# Designing a minibinder for TTC28

The target is TTC28 from the lancelet Branchiostoma lanceolatum, possibly a single domain of the full protein. The site is mostly helical, with aromatic and aliphatic side chains alongside polar and acidic ones. A 64-residue minibinder meets it with helices 1 and 3.

Target sequence: MHRKQLHSPRTAIQYYEQHLALARQLMDRHEEGLAYNNLGLAHYEMGEYETALEWHQKHLKMSQESGDKTAQITAHQNIAASYGALGKLDLARSHYQSAMTIAMETGDKQEQEDIARSLGKLQ

Starting binder: MSRQEQFLEFAVFVSNLSSSGASPERRREYREELEEIARNGPGDPFTPRQKRFLLRLIPKLFPR

Structure prediction before any mutation:
Amino acid sequence: MHRKQLHSPRTAIQYYEQHLALARQLMDRHEEGLAYNNLGLAHYEMGEYETALEWHQKHLKMSQESGDKTAQITAHQNIAASYGALGKLDLARSHYQSAMTIAMETGDKQEQEDIARSLGKLQ
Amino acid sequence: MSRQEQFLEFAVFVSNLSSSGASPERRREYREELEEIARNGPGDPFTPRQKRFLLRLIPKLFPR
């Protein structure tokens, strides 16, 4: 996970929260989903895994409502990583398996390989 | 500064400026200036999706 921070992690979160508010104001579900994802990643980088999980679950819900399969794969992977960091390995595995199912449906071989690597590292 | 950083900083700046209490005439000037920056800012700093977001945001915060 190689995410460039804006400034400090706290400053980056402030910008992402304002981005989220503006996306909601415009009812822009794509930008709203990006804000959820960025907030989840920022909290994960700070070791706030339960908070990261909450944001990534919002991202998953939004991507499911919109039918965005790529976003669903991403959200499941990030939920799995968050559960993995919390030591909840069965839940992490379950979410990586959900991401794999979707990646197989879309035919994205690269995502399938990436998810398989993550599953292998989990054990 | 990355495109994502420039976009977020600009979007926040737009939002803060809309709350500044400027006169109606100054707000109209802001709208025109901000829309020009979103379309044609130096170095073309925004992706097409970011431009669409900004060009929907600015009129909403600075109505004519």

Nothing here is measured in a lab: the structures are predictions, and each effect is judged from how a model rates the interface. Every variant is built on and compared with the best design so far, called the template. Mutations are always in the binder.

## Helix 3 and its neighbours

What does Lys60Arg do in helix 3? It is expected to leave affinity about unchanged, so the template stays. The lysine lies against the target's Gln25 and Leu26. Arginine keeps the charge and the Gln25 contact, and hydrogen-bonds to that residue's backbone, but leaves Leu26. The gain and loss may cancel.

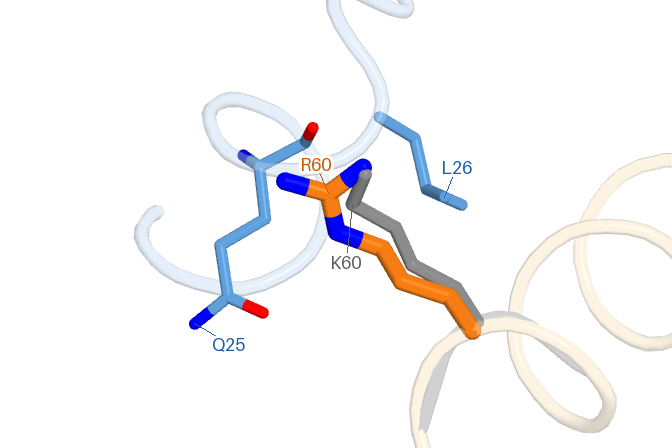
Lys60Arg beside target Gln25 and Leu26, with the old side chain gray, the new one orange and target residues blue. In every panel, a dashed line is a polar contact in that particular model; the text counts only contacts that most of the models share.

How do Glu5Leu, Glu9Asp, Arg56Val and Leu61Tyr fare together? They are expected to reduce affinity greatly. In the template, Glu5 and Glu9 of helix 1 touch the target's Leu6 and Tyr15, while Leu61 grazes Gln25. Arg56 forms a salt bridge with target Asp28, rests on Leu26 and hydrogen-bonds to its backbone. Valine cannot supply those polar bonds, but the model finds no reliable placement for this variant, and no single mutation can be blamed.

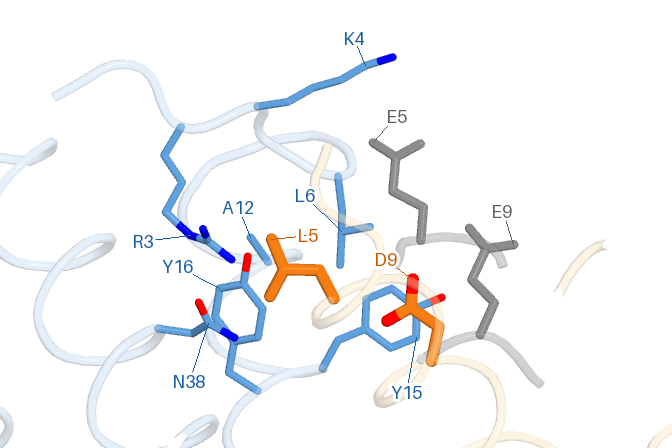
Glu9Asp and Glu5Leu, overlaid on the template's pose, near target Leu6, Tyr15 and Tyr16.

What follows from Ala11Met, Asn16Leu, Arg49Asn and Arg56Leu? A large reduction in affinity is expected, with the binding position uncertain. Ala11 and Asn16 in helix 1 only brush the target's Leu22 and Gln18. Arg49 in helix 3, however, lies against target His30 and hydrogen-bonds to it. Removing both arginines near the acidic Asp28 and Glu31 is a plausible cause, though the mutations are not separated.

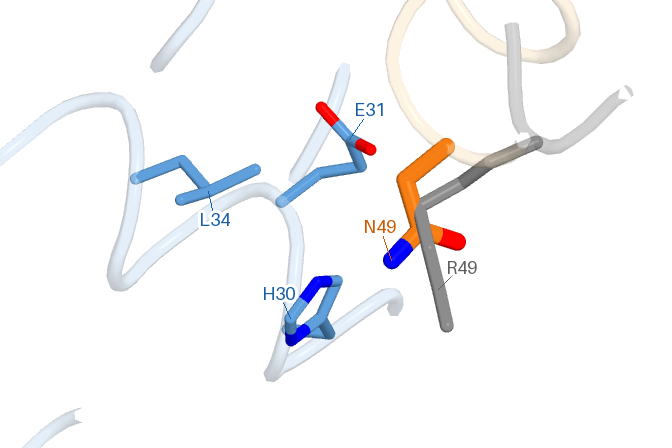
Arg49Asn near target His30, Glu31 and Leu34.

## Binder positions 49 and 53

What happens with Phe53Asn alone? The mutation is expected to reduce affinity sharply. Phe53, in helix 3, sits among the target's Leu22, Ala23, Leu26, Asp28 and Glu31. The variant has no dependable docked structure, but a small polar amide probably cannot replace the ring's broad nonpolar surface.

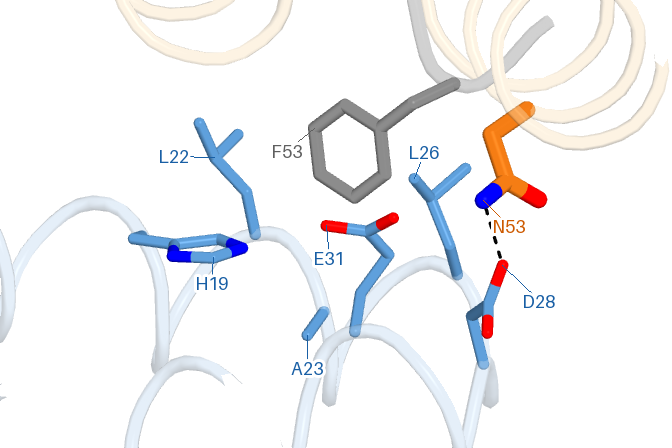
Phe53Asn among target His19, Leu22, Ala23, Leu26, Asp28 and Glu31.

And Arg49Thr? Here too, expected affinity is greatly reduced, and the model cannot settle on a complex. Threonine is short and uncharged, so it probably cannot reach the target's His30 as arginine does.

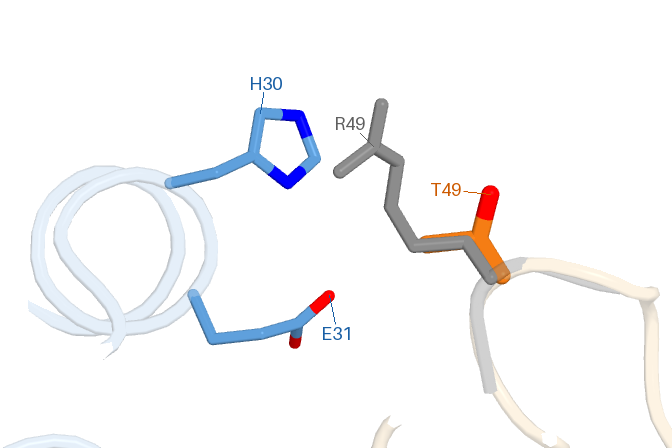
Arg49Thr beside target His30 and Glu31.

How does Arg49Gln compare with the template? It is expected to reduce affinity plainly, though less severely than threonine. Its placement is also uncertain. Glutamine is longer than threonine and can donate hydrogen bonds, yet it lacks arginine's full reach and charge, which suggests that polarity alone is insufficient here.

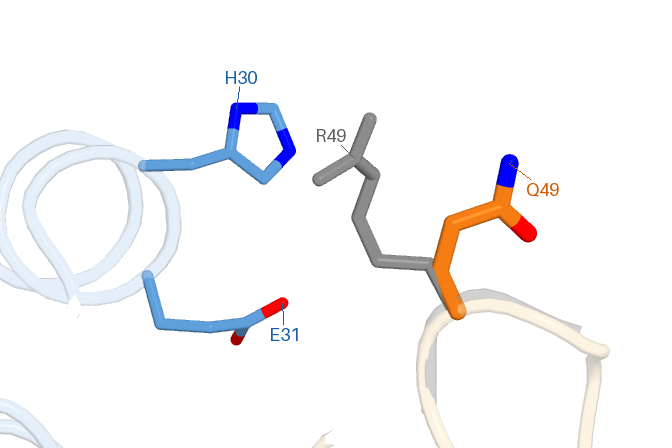
Arg49Gln beside target His30 and Glu31.

What is the effect of Phe53Tyr? Affinity is expected to fall steeply, and no trustworthy arrangement emerges. The ring survives, with only a hydroxyl added. That group may crowd the patch around target Ala23 and Leu26, or be buried without a partner. Together with the asparagine result, this suggests a need for a close, nonpolar fit.

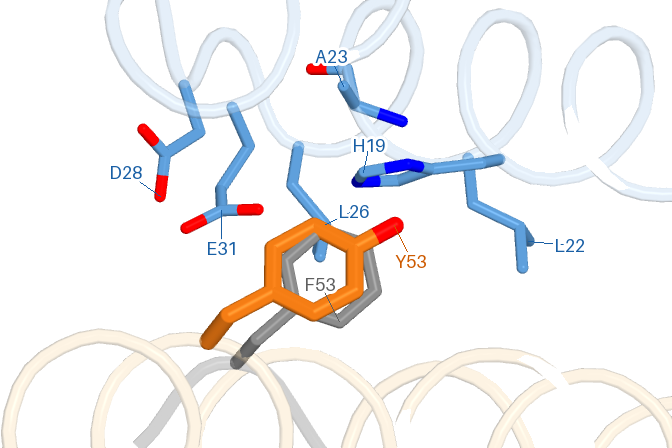
Phe53Tyr among target His19, Leu22, Ala23, Leu26, Asp28 and Glu31.

## Helix 1 and the end of helix 3

What comes of pairing Glu9Gln with Arg56Val? The pair is expected to reduce affinity greatly, leaving the docking unresolved. Glutamine is about the size of the glutamate that touches target Tyr15, whereas valine gives up Arg56's means of bonding to Asp28 and the Leu26 backbone. Every variant so far that replaces Arg56 fares badly, but none changes it alone.

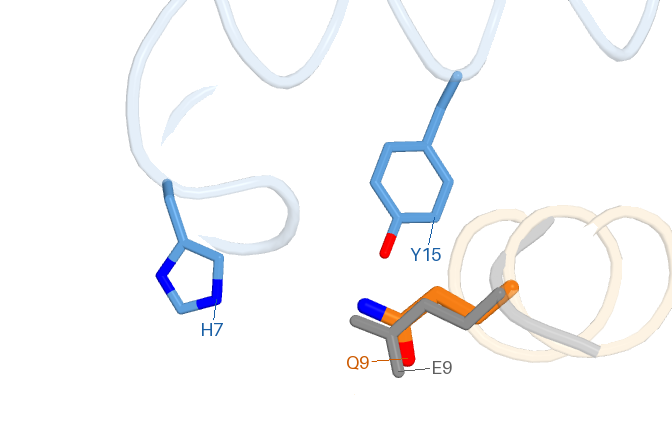
Glu9Gln near target His7 and Tyr15.

Does Leu61Lys matter? It does: a large loss of affinity is expected, with no convincing placement of the binder. Leu61 has only a glancing contact with target Gln25, so the contacts do not explain this. The leucine may help hold the binder's own fold together.

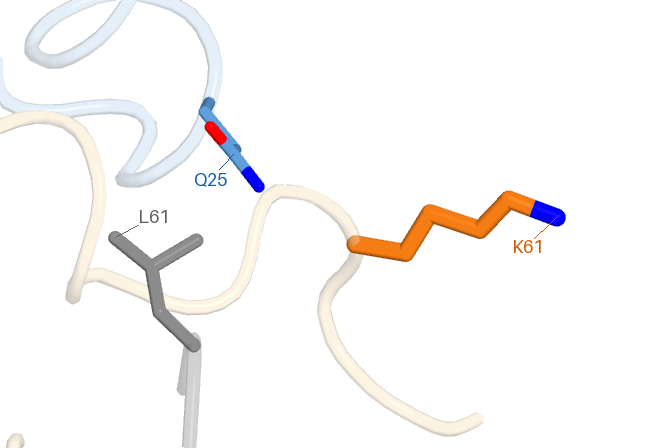
Leu61Lys, overlaid on the template's pose, near target Gln25.

How do Leu8Phe and Glu9Val act together in helix 1? They are expected to reduce affinity. Leu8 nestles against the target's Tyr15, Tyr16 and His19, and phenylalanine keeps only Tyr16 and His19. Valine stays on Tyr15, while binder Phe53 picks up His19. This pair alone cannot show which mutation is responsible.

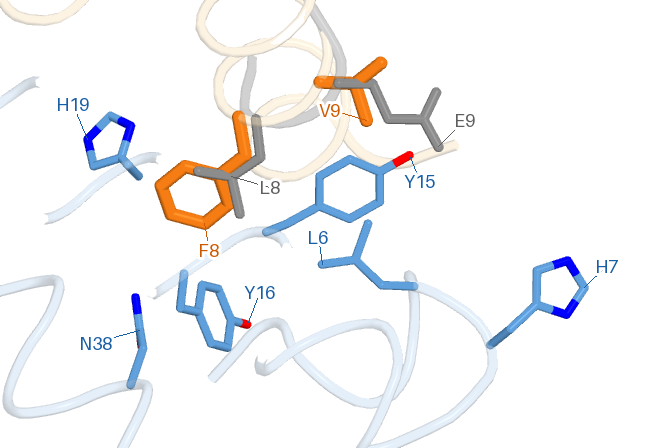
Leu8Phe and Glu9Val near target Tyr15, Tyr16 and His19.

What about Glu9Val by itself? It is expected to enhance affinity, and this variant becomes the template. Both side chains touch target Tyr15, but nonpolar valine probably suits the aromatic ring better than a carboxylate does. The previous loss therefore points to Leu8Phe, whose rigid ring may fit less well than leucine.

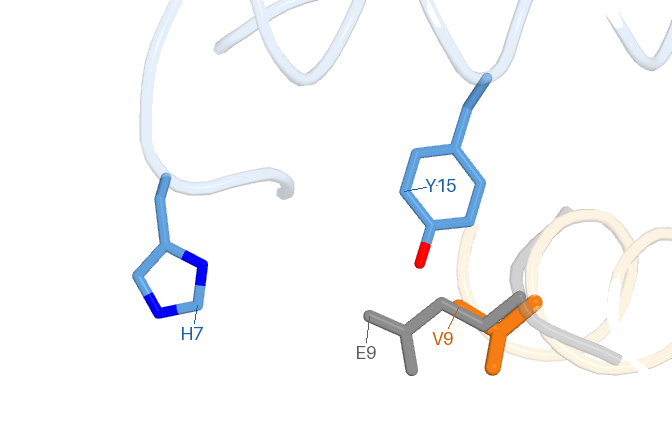
Glu9Val near target His7 and Tyr15.

What do Pro59Ala and Lys60Arg bring to helix 3? Enhanced affinity is expected, and both join Val9 in the template. Position 59 has no lasting target contact with either residue, and Arg60 lies on target Gln25 and Leu26 as lysine did. Replacing proline may steady the helix. That fits the neutral result for Lys60Arg earlier, but Pro59Ala is never tested alone.

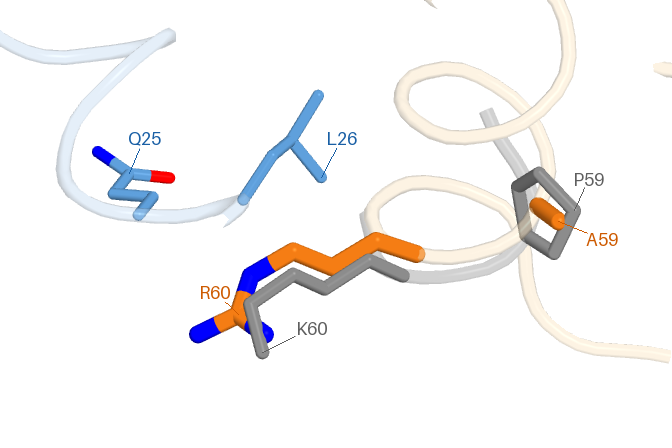
Lys60Arg and Pro59Ala near target Gln25 and Leu26.

Where do Ala11Ile, Arg49Ser, Leu57Phe and Arg60Leu lead? The set is expected to reduce affinity drastically, and its bound position is unclear. In the template, Ala11 skims target Leu22, Arg49 touches His30, Leu57 rests on Leu22 and Leu26, and Arg60 covers Gln25 and Leu26. The earlier results at position 49 make serine a likely contributor, though the other mutations may also count.

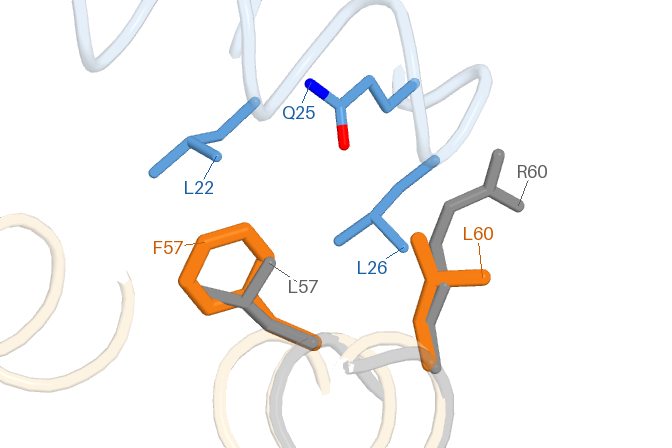
Leu57Phe and Arg60Leu, overlaid on the template's pose, near target Leu22, Gln25 and Leu26.

## Helix 2 and the face of helix 1

What does Tyr30Leu do in helix 2? No real change in affinity is expected, and the template keeps its tyrosine. Neither side chain contacts the target steadily, which probably explains the indifference.

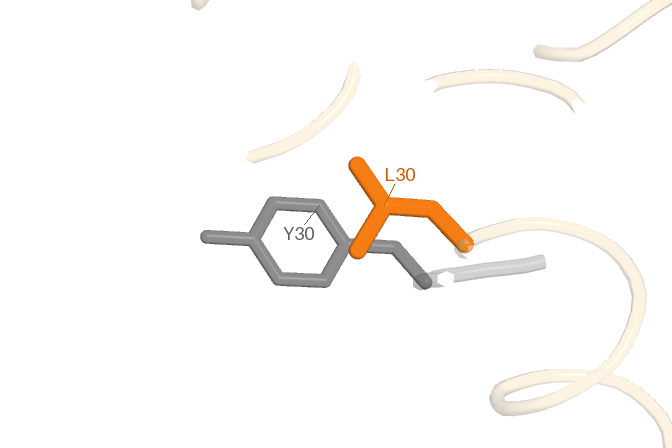
Tyr30Leu, with no target residue close enough to be drawn.

How does the combination of Ala11Ile, Ser15Asp, Ser19Lys and Ile37Glu fare? It is expected to enhance affinity, and all four enter the template. Where Ala11 only skimmed target Leu22, the larger isoleucine lies against His19. Asp15 keeps serine's contact with Leu22 and adds a hydrogen bond to Gln18. Positions 19 in helix 1 and 37 in helix 2 still make no sustained target contact. Elsewhere, Arg49 gains salt bridges to the target's Asp28 and Glu31. Better packing and polar pairing may both help, but the credit cannot be divided.

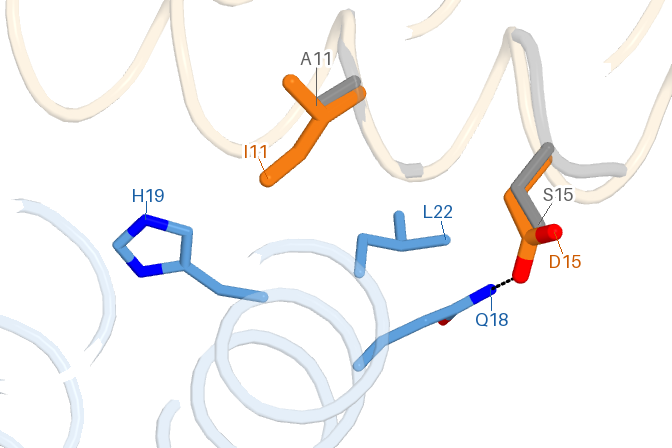
Ser15Asp and Ala11Ile near target Gln18, His19 and Leu22.

What results from Leu8His? Affinity is expected to be reduced, so the template stands. Leucine here touches the target's Tyr16 and His19. Histidine keeps both, adds Tyr15 and hydrogen-bonds to His19, while binder Phe53 gains His19 and binder Phe7 loses Glu31. Extra contacts do not guarantee a better design: as with phenylalanine, a flat ring may shift the packing unfavorably.

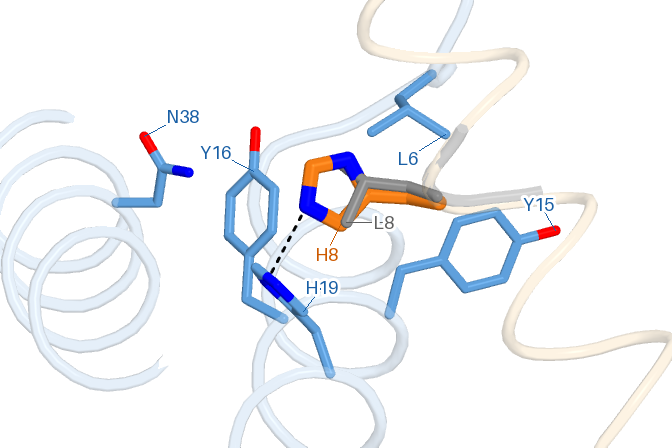
Leu8His near target Tyr15, Tyr16 and His19.

## What the target wants

The best design carries Glu9Val, Ala11Ile, Ser15Asp, Ser19Lys, Ile37Glu, Pro59Ala and Lys60Arg. It is expected to enhance affinity greatly over the start, and its interface is predicted with confidence.

Final binder: MSRQEQFLVFIVFVDNLSKSGASPERRREYREELEEEARNGPGDPFTPRQKRFLLRLIARLFPR

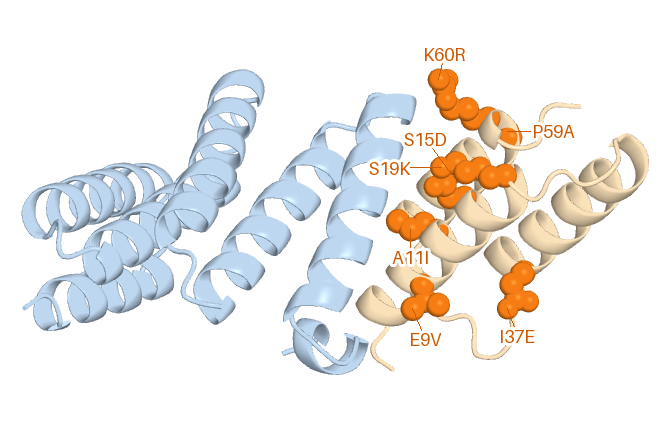
The whole final complex, with the target pale blue, the binder pale orange and side chains that differ from the start as orange spheres.

In binder helix 3, the predictions favor phenylalanine at 53, against the target's Ala23 and Leu26, and a long, positive arginine at 49, reaching His30, Asp28 and Glu31. Arg56, paired with Asp28 and the Leu26 backbone, also looks worth keeping, although it is only changed in combinations. Leu57 and Arg60 complete the cover over target Leu22, Gln25 and Leu26, with alanine at 59 and leucine at 61 alongside.

In helix 1, the predictions favor aliphatic side chains against the target's rings: Leu8 on Tyr16 and His19, Val9 and Val12 on Tyr15, and Ile11 on His19. Binder Asp15 and Asn16 hydrogen-bond to target Gln18. The support for Ile11 and Asp15 is shared with their companion mutations, and Val12 is never varied.

The predictions argue against rings at binder position 8, shorter neutral residues at 49, asparagine or even tyrosine at 53, and lysine at 61.